# Designing a minibinder for NovJ

The target is NovJ, a bacterial short-chain reductase.

Target sequence: MAKGAVEGLALSLAAELSPHIRINVVAPSLTRTPLAAAITGNETLASGIASMHALQRLGTPEDIGALAAFLVSAEAGWITGQVIGVDGGRSTLRTKG

Starting binder: LSSFDPNELVVAIQINRPYDSPAARERAEALAARVRERARREGLPFPDMDLGVFEDARGRPRGVRAPFRVPSEEALRRVGRVLRAALA

Here is the predicted structure of the unmutated complex.
């Protein structure tokens, strides 16, 4: 709910502030949080949660940072108004798992 | 379960032209300074923001980058006011 409101406002701002400003939203999956730390300290639970991702692992701060760095670079100049999932495929893909 | 993870808002401000002169870099740095000052007035914590002029593959200044996390809708509204004012 609050996450969706942030995404909607960001897209509205991207439209309003174009062409001078690009605004994109990076949407992570399970990342480094107190809950993630509890999960990663339990190998069986971490393995189970990791298997829910098409890419078979939990995300890291580096996964998020890599996209953020690209989005602010000149090479991303044609990308604005996007909500981009960085979640190992969890939200969009169903795999034989 | 991303209930603990705030969306990360990535903001890039583009300078349309010219890209290959000292004046373009000066304008980009002036814009970064305006964004920084207005963010301070709004009480936005930009402690990790490295406002900088970024360049294209040819070395031309393209704009100011300001990646940061946005923990709430209210914080994002404040960012909107800052950016709007900085462009005026």
């Amino acid at each position: 709910m609050a996450k969706g409101a942030v995404e909607g406002l960001a897209l509205s701002l991207a439209a309003e502030l174009s062409p001078h400003i690009r605004i994109n939203v990076v949407a992570p999956s399970l990342t480094r949080t107190p809950l993630a730390a509890a999960i990663t300290g339990n190998e069986t639970l971490a393995s189970g949660i990791a298997s829910m991702h098409a890419l078979q692992r939990l995300g890291t701060p580096e996964d998020i940072g890599a996209l953020a760095a690209f989005l602010v670079s000149a090479e991303a100049g044609w990308i604005t108004g996007q909500v981009i999932g960085v979640d190992g495929g969890r939200s969009t893909l169903r795999t034989k798992g | 379960l991303s209930s603990f993870d705030p969306n990360e808002l990535v903001v890039a401000i583009q300078i349309n032209r010219p890209y290959d002169s000292p004046a373009a870099r000066e304008r980009a740095e002036a814009l970064a300074a305006r964004v920084r000052e207005r963010a301070r007035r709004e009480g936005l914590p930009f402690p990790d923001m490295d406002l900088g002029v970024f360049e294209d593959a040819r070395g031309r200044p393209r704009g100011v980058r300001a990646p940061f996390r946005v923990p709430s809708e209210e914080a994002l509204r404040r960012v909107g006011r800052v950016l709007r004012a900085a462009l005026a």

Nothing here has been measured: every structure and every outcome is a computational prediction.

## The binder's second strand and nearby loops

What does F54Y, on the binder's second strand, do to the starting design? It is predicted to stabilize the complex. The phenylalanine rests against target S73, while the tyrosine reaches target A74 as well, and its hydroxyl may suit this loop edge. The pose also shifts, with binder L9 trading target I23 for V6, V25 and A27, so the benefit need not be local. This variant becomes the working design.

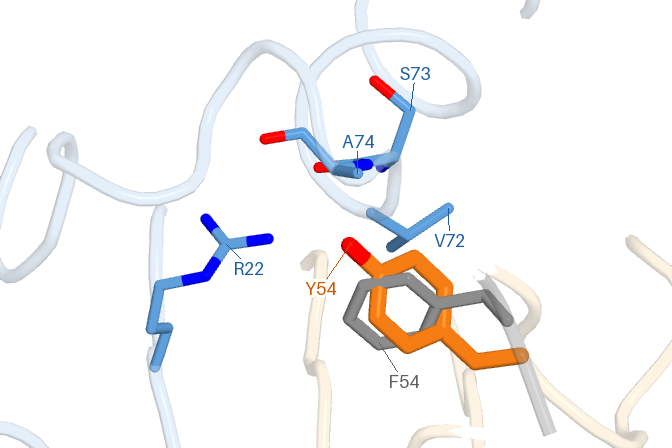
F54Y beside target R22, V72, S73 and A74, with the old side chain in gray, the new one in orange and target residues in blue. Here and below, any dashes link polar atoms that lie close in one sampled model; a bond that most other predictions lack is treated as absent in the text.

How do two loop substitutions, M49F/A57P, fare? Predicted affinity is lower, and the pair is dropped. Binder M49 only grazes target A68, and F49 finds no lasting partner, while position 57 has none before or after. The contacts don't explain the decline, and either substitution could be responsible.

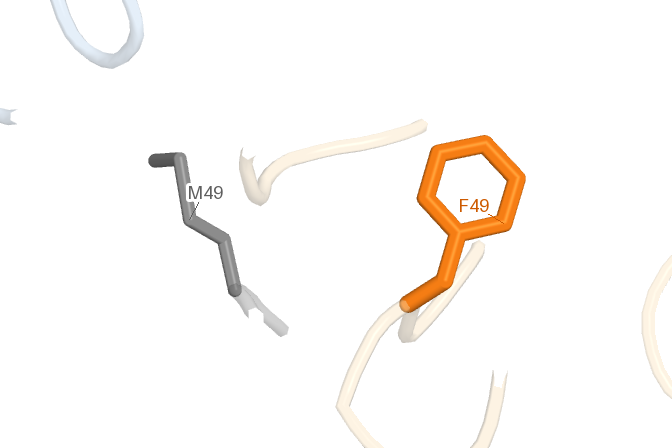
M49F, with the old binder laid onto the new pose and no target residue near enough to draw.

## The second helix

What happens with L83I/R84Y in the binder's second helix? The step is computed to be strongly unfavorable and is discarded. Binder L83 lies against target L17 and I21, and binder R84 forms a salt bridge with target E16, but the variant cannot be placed reliably on the target. Isoleucine reshapes a hydrophobic contact and tyrosine removes a positive charge, and this step cannot separate the two effects.

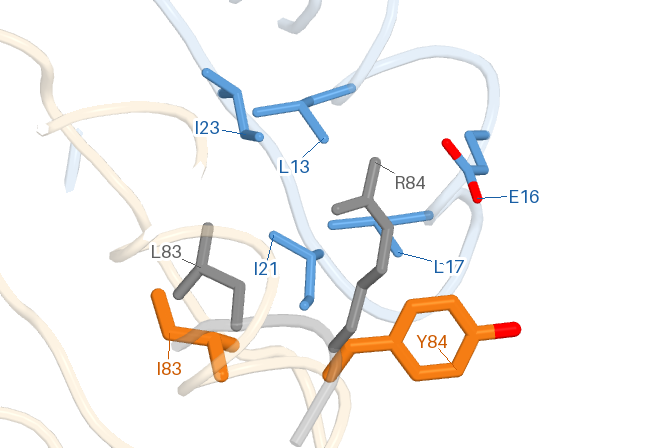
L83I/R84Y with target L13, E16, L17, I21 and I23.

And D48S/L76A, which changes a loop and an earlier turn of that helix? The pair is superior by the score and joins the working design. Binder L76 touches target V6, L9, A10 and L13, whereas alanine keeps only target L9. Position 48 makes no steady contact in either form. The binder shifts, its S3 gaining hydrogen bonds to target R90 and its F4 meeting target S29. A smaller side chain at 76 may let it settle differently, though neither substitution is tested alone.

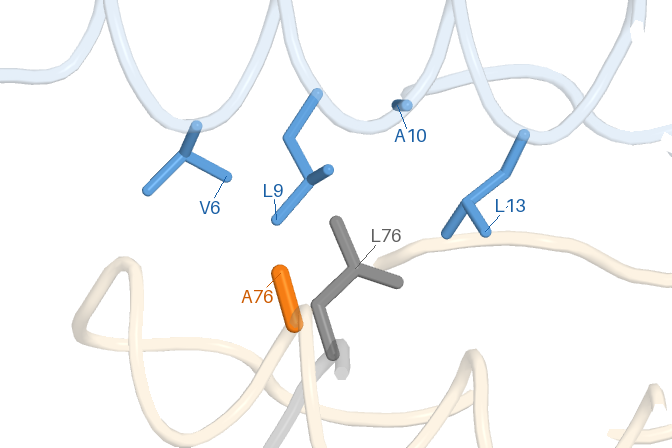
L76A facing target V6, L9, A10 and L13.

## Around the target's A68 and V72

What comes of M49F/R65K, in a binder loop and the third strand? Predicted affinity is higher, and both are carried forward. M49 has no stable contact in the working design, but F49 lies against target A68 and V72, and K65 keeps the arginine's contact with target V72. Binder N7 also gains a hydrogen bond to target E7.

An aromatic ring covering small hydrophobic side chains is a plausible gain. Yet M49F makes no such contact alongside A57P in the earlier design, so its value probably depends on context, and R65K may contribute.

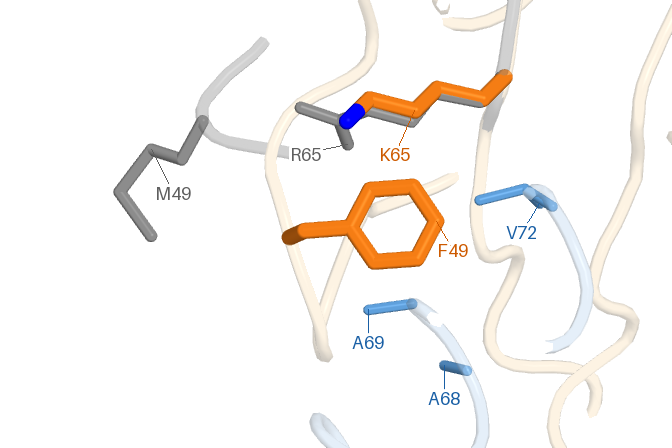
M49F/R65K near target A68, A69 and V72, with the old binder laid onto the new pose.

## The N-terminal loop, the first strand and their surroundings

How does the design respond to S3Y/E8P, in its N-terminal loop and first strand? The step is predicted to destabilize the complex greatly and is not kept. Y3 touches target I39 but gives up the serine's hydrogen bonds to target R90. P8 meets target P28 but loses the backbone hydrogen bond to target V26. Proline has no amide hydrogen, which may make it a poor fit for this strand pairing.

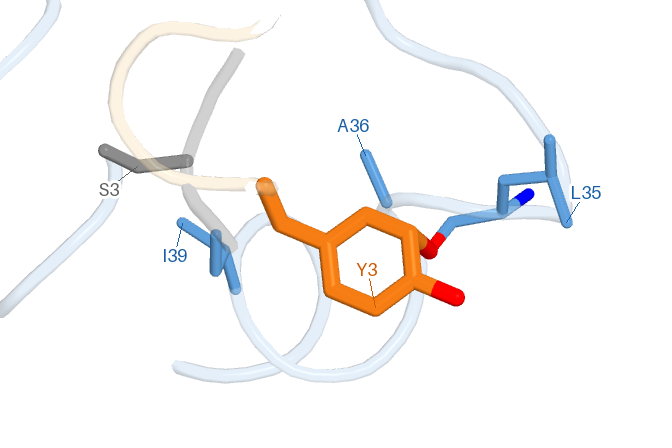
S3Y near target L35, A36 and I39, with the old binder laid onto the new pose.

What if A12V, on the first strand, is combined with the reversion F49M? The result is far inferior by the score, so the working design stands. V12 keeps the backbone bond to target R22 and adds a contact with target V72, while M49 loses the ring's contacts with target A68 and V72. Binder S3 also lets go of target R90. Lost packing at 49 or added bulk at 12 could be the cause.

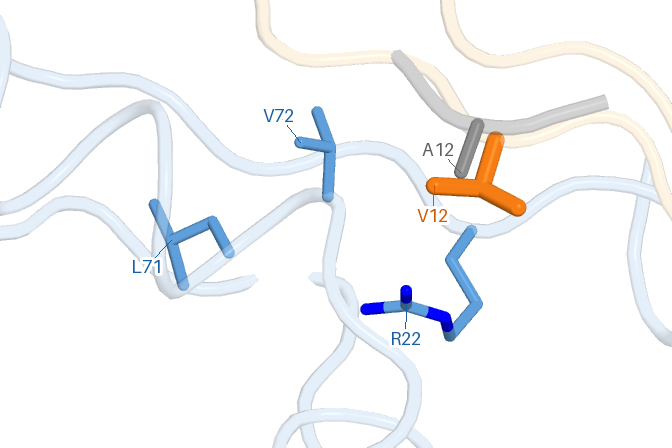
A12V with target R22, L71 and V72.

Where does D56L/R84N, in a loop and the second helix, lead? To much lower predicted affinity, and it is set aside. Binder D56 only brushes target A74, whereas R84 pairs with target E16. The variant has no dependable pose. Neutral asparagine cannot form that salt bridge, a plausible cost, although D56L may share the blame.

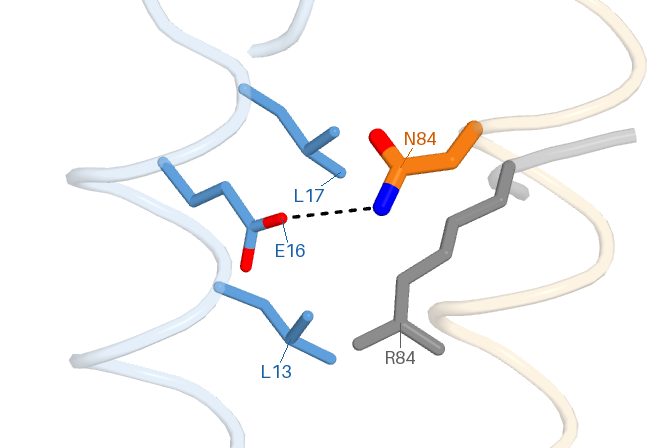
R84N with target L13, E16 and L17.

Does E8D, which shortens a first-strand side chain by one carbon, make a difference? It is computed to be highly unfavorable, and E8 stays. The backbone bond to target V26 gives way to a glancing contact, and binder S3 and F4 lose target R90 and K3, respectively. The charge is unchanged, so aspartate's shorter reach or weaker preference for strands may be the problem.

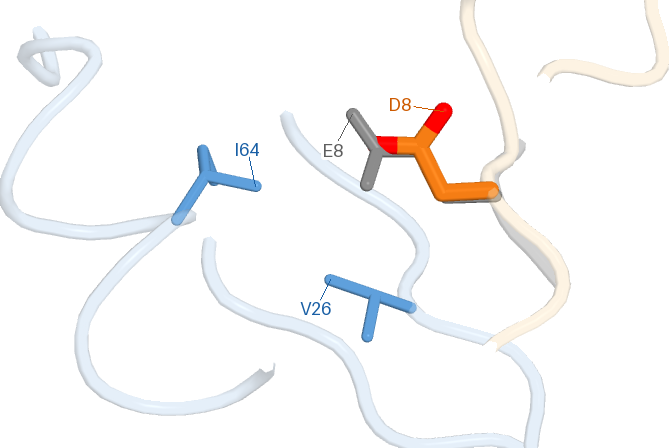
E8D beside target V26 and I64.

What about D5E/V10W, which enlarges residues in the N-terminal loop and first strand? Predicted affinity falls sharply, and neither is retained. Binder D5 hydrogen-bonds to target K3, S29 and T31 and lies against target P28 and L30, and E5 holds none of these. Binder V10 pairs with the backbone of target N24 and nestles among target V26, A68 and V72. In the shifted pose, W10 pairs with target V26 instead and touches target I64. Both sites may be sensitive to size, but their effects are entangled here.

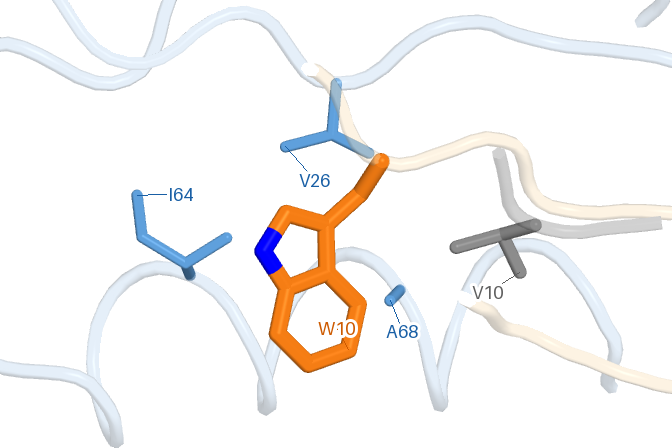
V10W near target V26, I64 and A68, with the old binder laid onto the new pose.

How do two aromatic loop substitutions, S3W/D56Y, turn out? They are predicted to destabilize the complex severely and are left behind. Beforehand, binder S3 hydrogen-bonds to target R90 and D56 skims target A74. Afterward, no trustworthy pose emerges. Tryptophan may be too bulky for the serine's site, but there are no new contacts to confirm this.

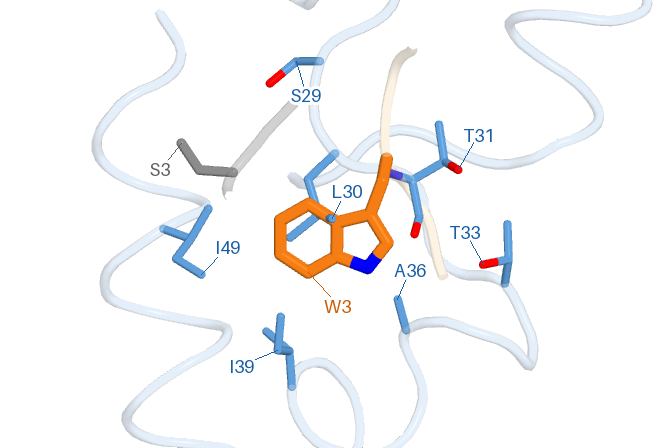
S3W laid onto the earlier design's pose, with target S29, L30, T31, T33, A36, I39 and I49.

## Where the helix and first strand meet the target

What does L83I do by itself? It is far inferior by the score, so leucine remains. Binder L83 fits against target L17, I21 and I23, while the isoleucine variant has no reliable placement. The two residues are equal in size and both hydrophobic, which points to shape: isoleucine branches closer to the backbone and may fit both the helix and this patch less well.

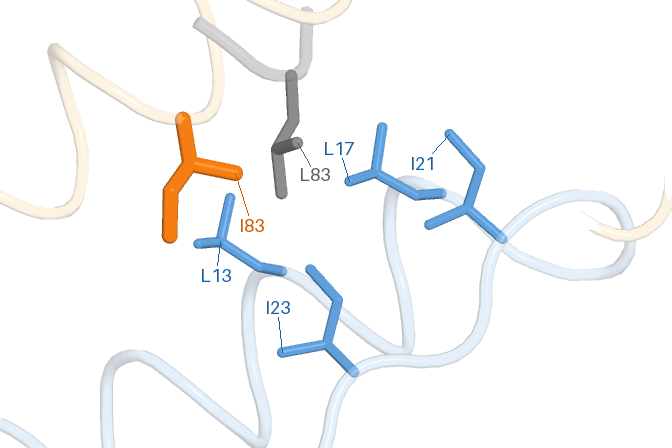
L83I among target L13, L17, I21 and I23.

What follows from A12L/A30V, on the first strand and first helix? The pair is computed to be very unfavorable and is rejected. Binder A12 pairs with the backbone of target R22, but L12 pairs with target N24 and contacts target V26, A68 and L71, suggesting that the strand slides to house the leucine. Position 30 has no steady target contact either way.

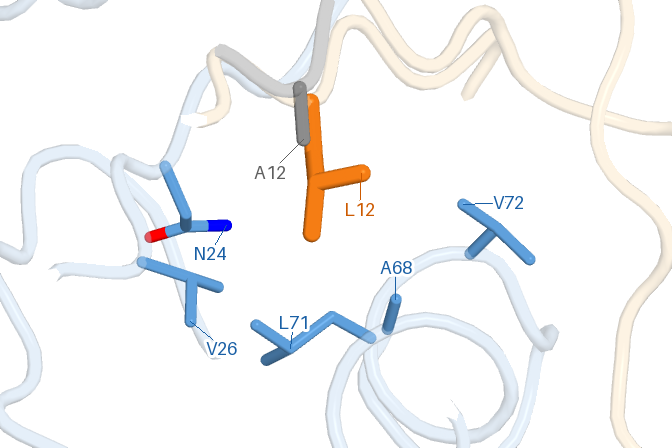
A12L near target N24, V26, A68, L71 and V72, with the old binder laid onto the new pose.

How does the combination A12L/R84Y compare with the working design? Its predicted affinity is far lower, and it is not adopted. The original residues engage target R22 and E16, respectively, but the variant's pose is too uncertain to read. Crowding at the strand and removal of the salt bridge could both contribute.

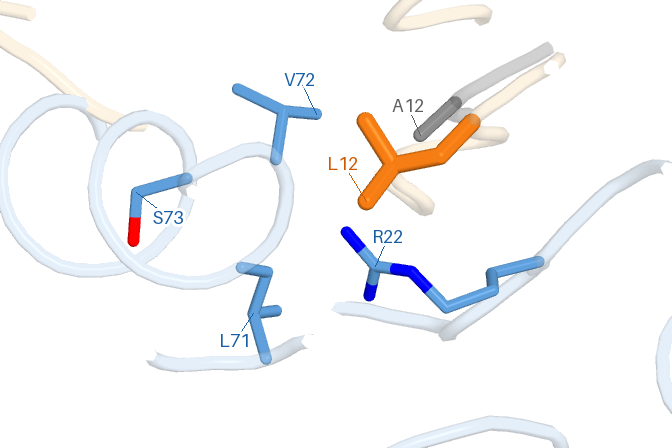
A12L laid onto the earlier design's pose, with target R22, L71, V72 and S73.

What happens when E8Q keeps the side chain's length but removes its charge? The step is computed to be unfavorable, though less so than E8D, and glutamate is kept. Q8 preserves the backbone bond to target V26, yet binder S3 loses target R90 and F4 loses target K3. Both length and charge seem to matter, although the contacts reveal no partner for that charge.

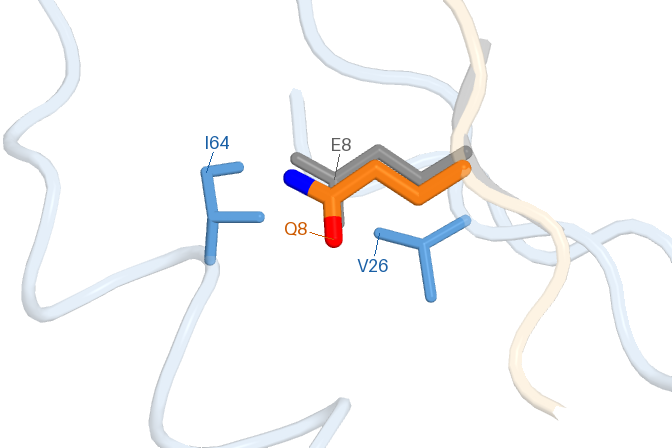
E8Q beside target V26 and I64.

And A12L alone? It is predicted to destabilize the complex substantially, so alanine stays. The backbone bond again moves from target R22 to N24, and the leucine sits against target V26, A68 and L71, roughly where binder V10 sits in the working design. The bonds from binder S3 to target R90 disappear. This substitution is enough to shift the pose, probably because the original site lacks room.

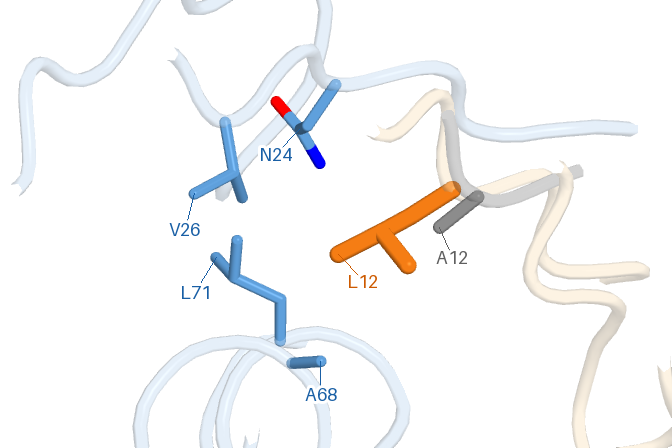
A12L near target N24, V26, A68 and L71, with the old binder laid onto the new pose.

## The flanks of the interface

What is the effect of S3M/Y54H, in the N-terminal loop and second strand? The pair is inferior by the score and is passed over. M3 retains the backbone bond to target R90 and reaches target I49, but lacks the serine's side-chain hydrogen bond. H54 bonds to the backbone of target V72, which Y54 only grazes in the working design. The new contacts may not repay the loss of serine's hydroxyl, though either substitution could be at fault.

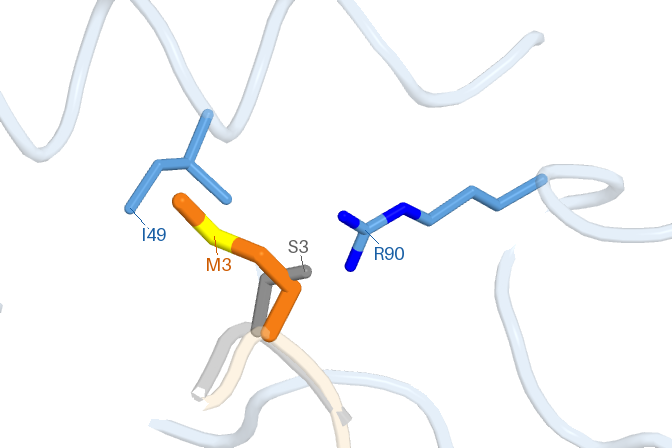
S3M with target I49 and R90.

How does S72D/L83T, in a binder loop and the second helix, perform? Predicted affinity is much lower, leaving the working design unchanged. Binder position 72 has only a faint contact with target V6 in both forms. T83 scarcely reaches target L17 and I21, where leucine fits against both and target I23, and the pose shifts. Threonine is smaller, more polar and branched like isoleucine, so it is the likelier cause, although S72D is not tested separately.

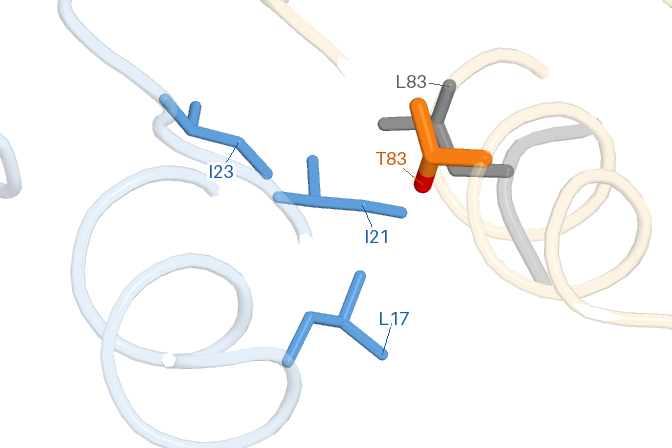
L83T with target L17, I21 and I23.

## What NovJ wants from a binder

The best design carries D48S/M49F/F54Y/R65K/L76A. It is far superior to the start by the score, and its interface is predicted with confidence.

Final binder: LSSFDPNELVVAIQINRPYDSPAARERAEALAARVRERARREGLPFPSFDLGVYEDARGRPRGVKAPFRVPSEEAARRVGRVLRAALA

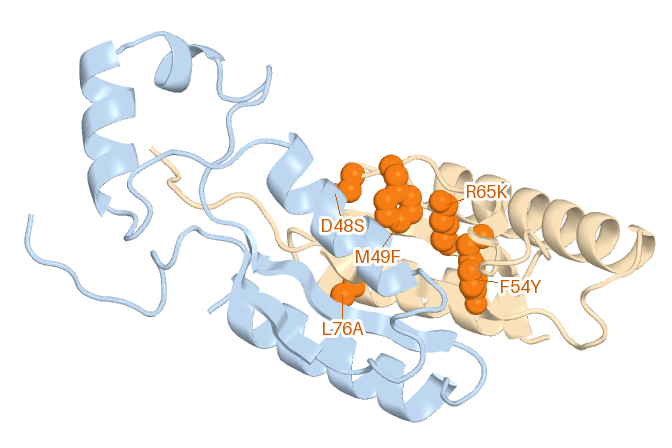
The final complex, with the target in pale blue, the binder in pale orange and side chains that differ from the start as orange spheres.

The predictions favor a binder that pairs with the edge of the target's sheet, with binder E8, V10, A12 and Q14 making backbone hydrogen bonds to target V26, N24, R22 and H20, respectively. They prefer glutamate to aspartate or glutamine at 8, and compact side chains at 10 and 12. Proline at 8 comes with a lost backbone bond, and tryptophan at 10 or leucine at 12 with a displaced strand.

In the N-terminal loop, they favor short polar residues: S3 for target R90, and D5 for target K3, S29 and T31. Many unfavorable variants lose the S3 bonds even when the substitution lies elsewhere, so this loop is worth checking after any change.

On the second helix, the preference is for leucine at 83 against target L17, I21 and I23, avoiding side chains that branch next to the backbone. A positive R84 opposite target E16 also looks worth keeping, although it is only ever replaced in pairs. Tyrosine is favored over phenylalanine at 54. With less certainty, because each arrives with another substitution, the predictions also favor a small residue at 76 and an aromatic ring at 49 covering target A68 and V72.